The binder covers a patch of helix and loop on an M67 family peptidase from Chloroflexota, where hydrophobic side chains lie among acidic ones. It is an antibody Fv, numbered sequentially along each chain. All structures and outcomes here are computational predictions, plausible but not verified by measurement.

Target: MRCLGCSDLDAMSVVFRLRKKHWQQMRADAAHKAPEEACGLVAGLEGTSTKVYAVENSLHSPVKFRMDAQQQVDAFLKIEKKGWELAAIYHSHPNGPETPSITDIAEAAYPDVIHLIWSGLNGEWQCRGFIIRQGAFVEIGLEVLDQE

Starting design: VH: QVQLVQSGGEVKKPGASVKVSCKASGYTFTTYSMSWVRQAPGQGLEWMGWINSVNGKTNYEQKFQGRVTMTTDTSTGTAYMELRSLTSDDTAVYYCARAIIPYIDYGSWGLIYVWGQGTTVTVSS VL: DIQLTQSPDSLAVSLGERATINCKSSQSLLLSNGKNIPLAWYQQKPGQPPKLLIYWASKRLSGVPDRFSGSGSGTDFTLTISSLQAEDVAVYYCQQSMNGPVTFGGGTKVDIK

Each candidate is compared with the reference, the best design so far, initially the starting design.

Q: Heavy-chain Phe29 in CDR-H1 touches target Ile79 and Glu80. Tyr103 in CDR-H3 lies among target Phe65, Met67, Ile89, His115 and the Ala108–Tyr110 loop. What does F29I/Y103H do?

A: The modelled interface deteriorates. Ile29 keeps only Glu80, and His103 loses Ala108 and His115. Reduced hydrophobic coverage at either position may be responsible.

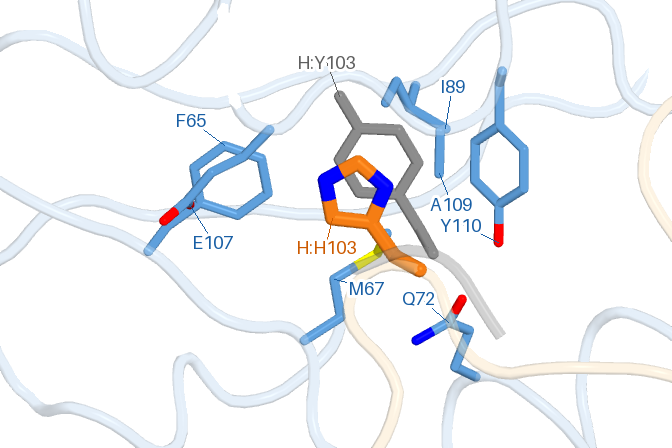
Heavy-chain Y103H near target Phe65, Met67, Ile89 and Tyr110, with the old side chain gray, the new one orange and target residues blue. In every panel, a dashed line is a polar contact in that particular model; the description keeps to bonds found in a majority of the models.

Q: Heavy-chain Tyr103 also makes backbone hydrogen bonds to target Gln72 and Tyr110, while light-chain Leu61 in CDR-L2 touches target Leu77. How does heavy-chain Y103Q with light-chain L61M fare?

A: The pair is predicted to be damaging. Met61 preserves the Leu77 contact, but Gln103 reaches only Arg66 and the Met67 backbone. A polar amide probably suits the largely hydrophobic pocket poorly.

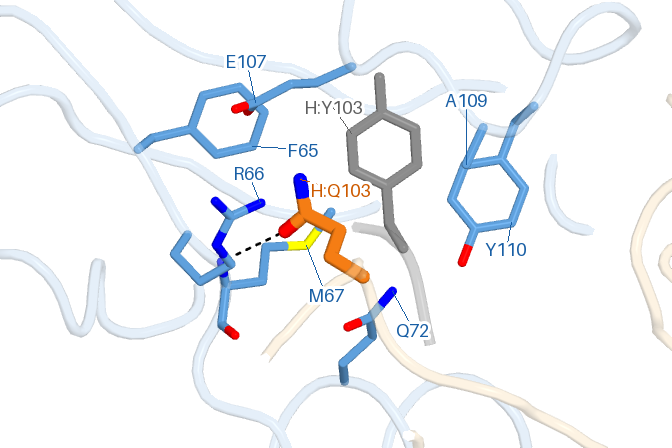
Heavy-chain Y103Q near target Arg66, Met67 and Tyr110.

Q: Heavy-chain Pro102 grazes target Gln72, Val73 and Tyr110, and light-chain Lys59 forms a salt bridge with target Asp74. What follows from heavy-chain P102W with light-chain K59A?

A: The modelled interface deteriorates sharply. Trp102 meets Ala69 and Val73, but Ala59 loses the salt bridge and heavy-chain Tyr103 loses its Gln72 bond. The missing charge or a reshaped CDR-H3 could explain it.

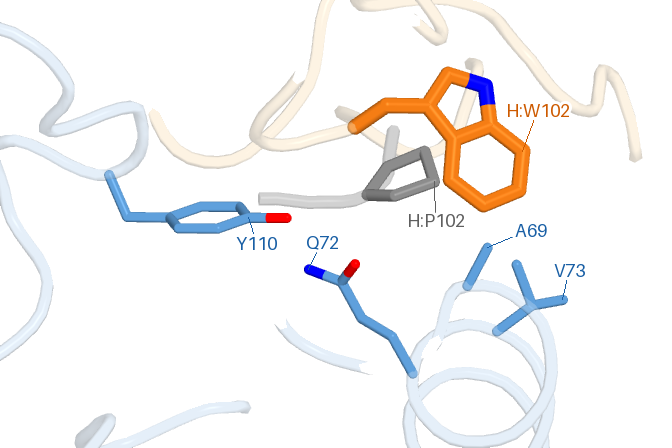
Heavy-chain P102W near target Ala69, Gln72 and Val73.

Q: Heavy-chain Asn52 in CDR-H2 has no lasting contact with the target, whereas Tyr103 occupies the pocket by target Met67 and Ile89. What about N52R/Y103V?

A: The modelled interface improves, making this candidate the reference. The binder repositions, and heavy-chain Ile100 and Ile101 reach target Val73. Yet Arg52 still finds no partner and Val103 touches only Tyr110, so their own contacts do not explain the gain.

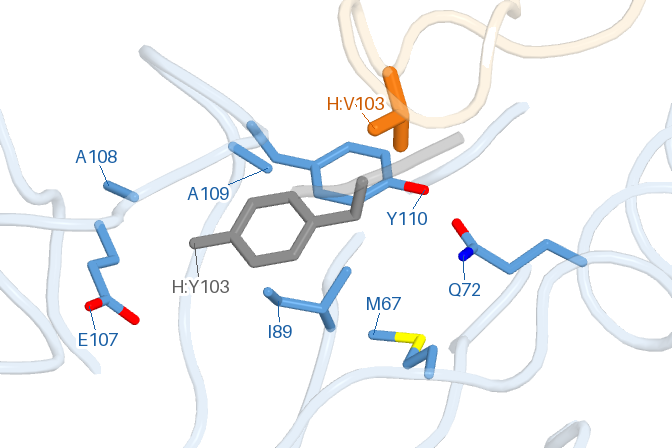
Heavy-chain Y103V near target Met67, Ile89 and Tyr110.

Q: Neither heavy-chain Thr31 in CDR-H1 nor Ile104 in CDR-H3 now engages the target consistently. What does T31L/I104M change?

A: Predicted to be advantageous, both substitutions are carried forward. The binder moves again. Leu31 rests against target Phe76, Leu86 and Tyr110, while Met104 reaches target Phe65, Asp104, Glu107 and His115. Heavy-chain Arg52 now hydrogen-bonds to Tyr110, and Val103 sits in the pocket. The longer nonpolar side chains plausibly fill empty space.

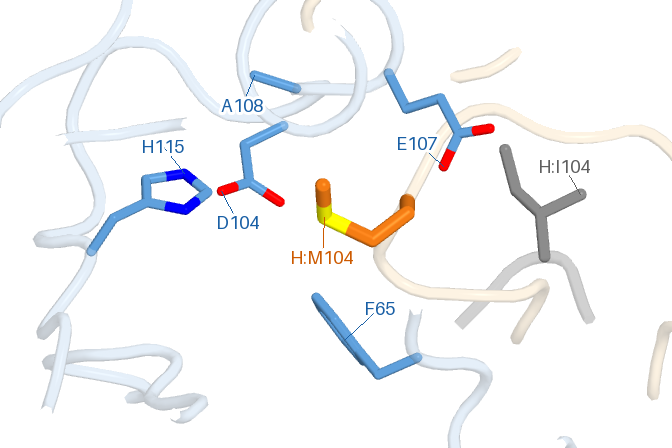
Heavy-chain I104M near target Phe65, Asp104, Glu107 and His115, with the old binder laid onto the new pose.

Q: Heavy-chain Val103 contacts target Met67, Gln72, Phe76, Ile89 and Tyr110. Trp109, also in CDR-H3, covers target Ala69, Gln72 and Val73. How does V103Y/W109E compare?

A: It is predicted to be severely damaging. Tyr103 regains its original partners, but Glu109 disengages and heavy-chain Arg52 loses target Ala109 and Tyr110. A carboxylate is probably a poor replacement for a ring covering nonpolar helix surface, though the tyrosine may contribute.

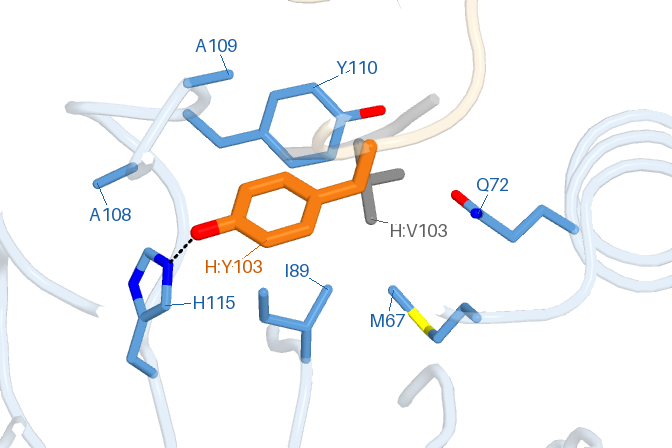
Heavy-chain V103Y near target Met67, Ile89, Tyr110 and His115.

Q: In CDR-H3, heavy-chain Ile101 makes a backbone hydrogen bond to target Gln72, and Tyr106 leans against target Arg66. What results from I101M/Y106S?

A: The modelled interface deteriorates. Met101 retains the bond, while Ser106 trades Arg66 for Glu107. Losing an aromatic face against arginine is one possible cause.

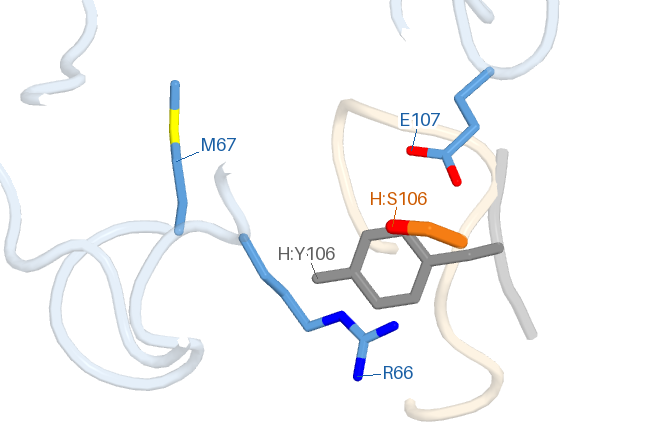
Heavy-chain Y106S near target Arg66 and Glu107.

Q: Heavy-chain Leu31 lies against target Phe76, Leu86 and Tyr110. Asp105 in CDR-H3 touches target Ala109 and pairs backbones with target Glu107. What is the effect of L31Y/D105G?

A: A large deterioration of the modelled interface follows. Tyr31 gives up Phe76, adding Glu85, Val113 and a hydrogen bond to the Leu86 backbone. Gly105 only brushes Glu107. Glycine may loosen the loop, or tyrosine may fit less well than leucine.

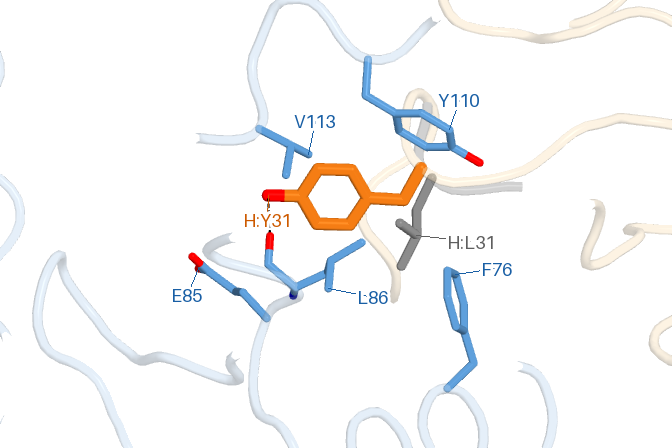
Heavy-chain L31Y near target Phe76, Glu85, Leu86 and Val113.

Q: Heavy-chain Val54 in CDR-H2 touches target Tyr110 and Pro111, and Val103 sits by target Met67, Phe76 and Ile89. How does V54Y/V103F do?

A: The change is predicted to be damaging. Phe103 adds Leu41 and Leu86, but Tyr54 makes only glancing contact, and heavy-chain Leu31 and Arg52 lose their Tyr110 hydrogen bonds. Extra bulk at either site may disturb the fit around that target loop.

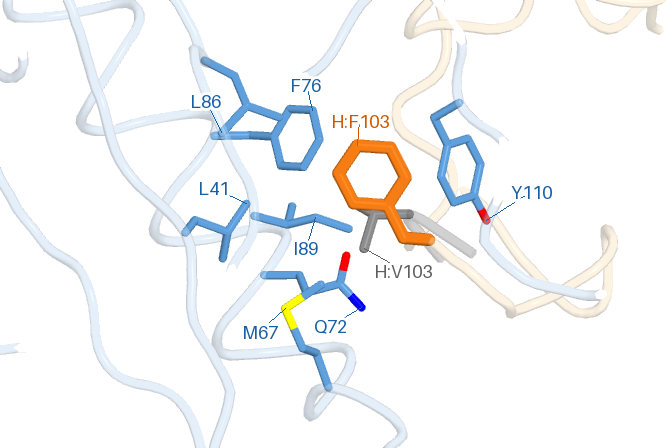
Heavy-chain V103F near target Leu41, Met67, Phe76, Leu86 and Ile89.

Q: Heavy-chain Arg52 touches target Ala109 and hydrogen-bonds to Tyr110, which Val103 also contacts. What happens when R52N/V103Y restores both starting residues?

A: The modelled interface deteriorates. Tyr103 hydrogen-bonds to His115, but Asn52 is unengaged and heavy-chain Met104 loses His115. Arginine and valine seem to suit this arrangement better, though their contributions cannot be separated.

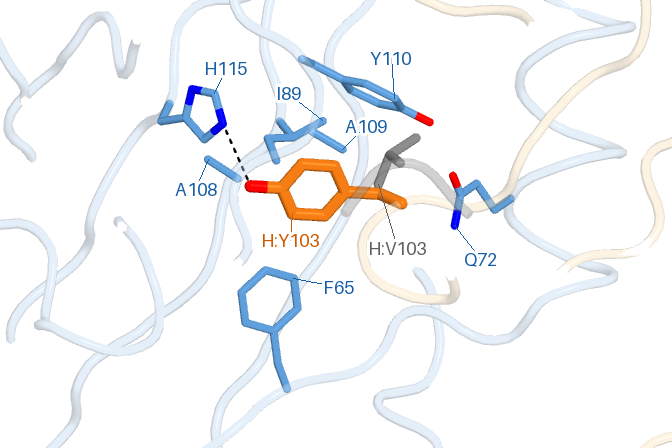
Heavy-chain V103Y near target Phe65, Ile89, Tyr110 and His115.

Q: Light-chain Gly34 and Ile37 in CDR-L1 both lack a stable target partner. What comes of G34S/I37T?

A: The modelled interface improves, and the candidate becomes the reference. Thr37 remains unengaged, but Ser34 and nearby light-chain Asn36 hydrogen-bond to target Asp68. These donors suit a carboxylate and may outweigh the loss of light-chain Lys35's salt bridge with target Glu56.

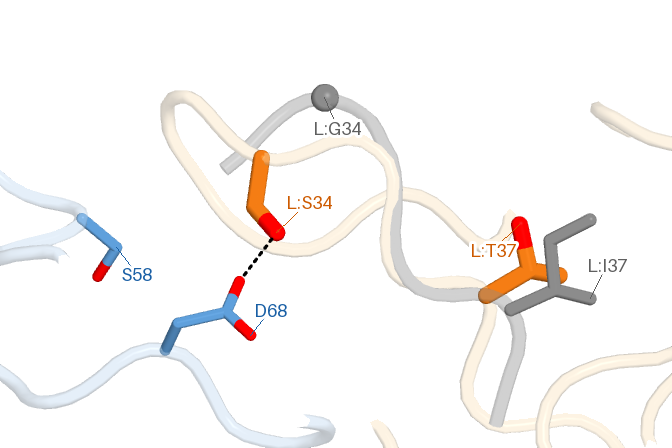
Light-chain G34S/I37T near target Ser58 and Asp68.

Q: Heavy-chain Val103 now also reaches target Leu41. Light-chain Asn36 bonds to target Asp68 and touches Ala69 and Gln70. How does heavy-chain V103Y with light-chain N36K fare?

A: The prediction is that it is strongly damaging. The binder shifts, Tyr103 misses Leu41 and Phe76, and Lys36 keeps only Gln70, with a hydrogen bond. Despite its charge, lysine does not pair with Asp68, perhaps because it is too long. Either substitution could be responsible.

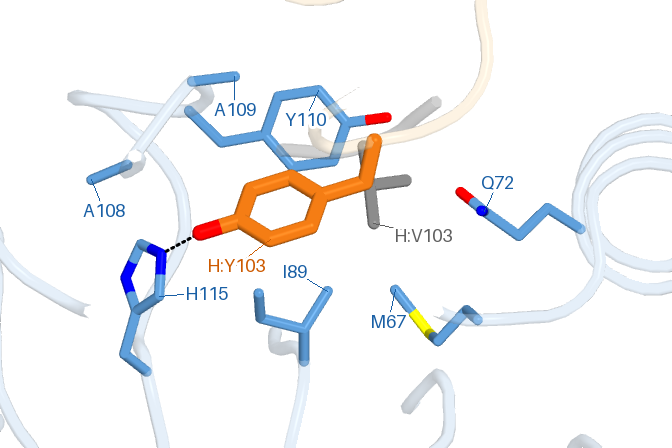
Heavy-chain V103Y near target Met67, Ile89, Ala108 and Tyr110.

Q: Heavy-chain Leu31 contacts target Phe76 and Leu86, while Trp109 covers target Ala69, Gln72 and Val73. What does L31T/W109A do?

A: The modelled interface deteriorates greatly. Thr31 loses Leu86, and heavy-chain Ala109 scarcely reaches the helix. Both smaller side chains probably leave hydrophobic surface uncovered.

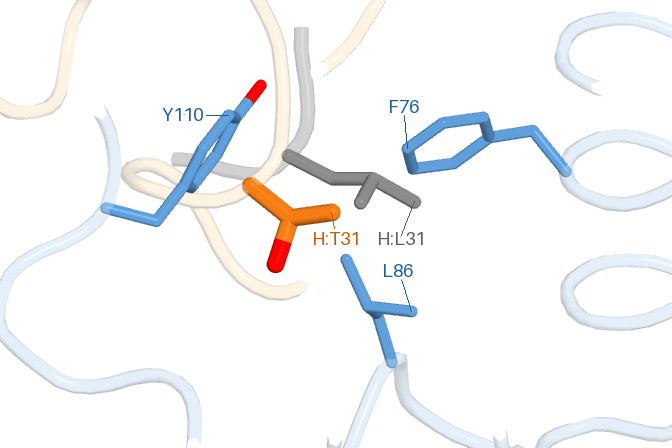
Heavy-chain L31T near target Phe76, Leu86 and Tyr110.

Q: Heavy-chain Tyr27 in CDR-H1 skims target Glu80, and Ile100 in CDR-H3 rests on target Val73 and Phe76. What about Y27W/I100Q?

A: This pair is predicted to be highly damaging. Trp27 stays clear of the target. Gln100 keeps both partners, but its amide is probably ill suited to such nonpolar neighbours. Heavy-chain Ile101 also loses its Gln72 bond.

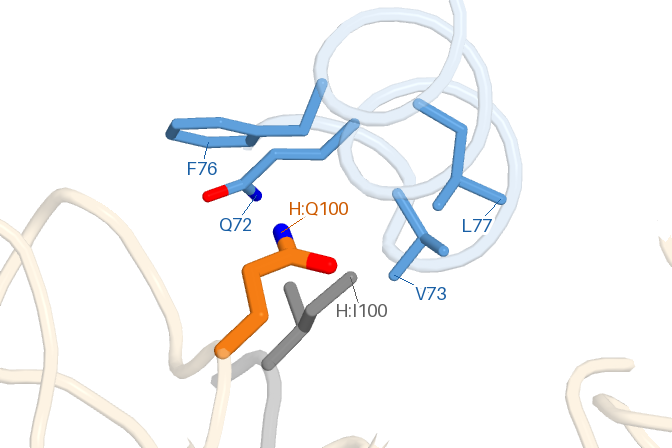
Heavy-chain I100Q near target Val73 and Phe76.

The best design carries heavy-chain T31L/N52R/Y103V/I104M and light-chain G34S/I37T. Its modelled interface is greatly improved over the start and is predicted with confidence.

Final design: VH: QVQLVQSGGEVKKPGASVKVSCKASGYTFTLYSMSWVRQAPGQGLEWMGWIRSVNGKTNYEQKFQGRVTMTTDTSTGTAYMELRSLTSDDTAVYYCARAIIPVMDYGSWGLIYVWGQGTTVTVSS VL: DIQLTQSPDSLAVSLGERATINCKSSQSLLLSNSKNTPLAWYQQKPGQPPKLLIYWASKRLSGVPDRFSGSGSGTDFTLTISSLQAEDVAVYYCQQSMNGPVTFGGGTKVDIK

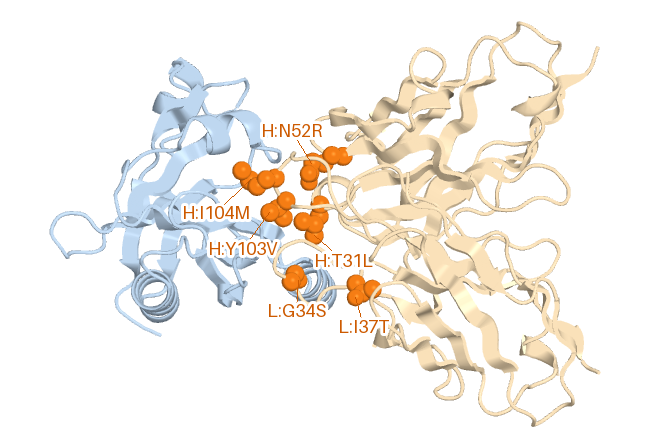
The whole final complex, with the target pale blue, the binder pale orange and side chains that differ from the start as orange spheres.

Substitutions came in pairs, so individual preferences remain inferences. The predictions favor a hydrophobic heavy-chain core: compact Val103 in the target's Leu41, Met67 and Ile89 pocket, Leu31 against Phe76 and Leu86, flexible Met104 by Phe65 and His115, and Ile100 and broad Trp109 over the helix around Val73.

Around that core, they favor heavy-chain Arg52 and Val54 at target Tyr110, Asp105 pairing backbones with Glu107, aromatic Tyr106 against Arg66, and Arg98 forming a salt bridge with Glu80. Short hydrogen-bond donors at light-chain positions 34 and 36 suit target Asp68.

They disfavor polar replacements in the core, shrinking heavy-chain Trp109, glycine at heavy-chain 105, and a ring at heavy-chain 103 once Arg52, Leu31 and Met104 are in place, even when that ring touches more of the target.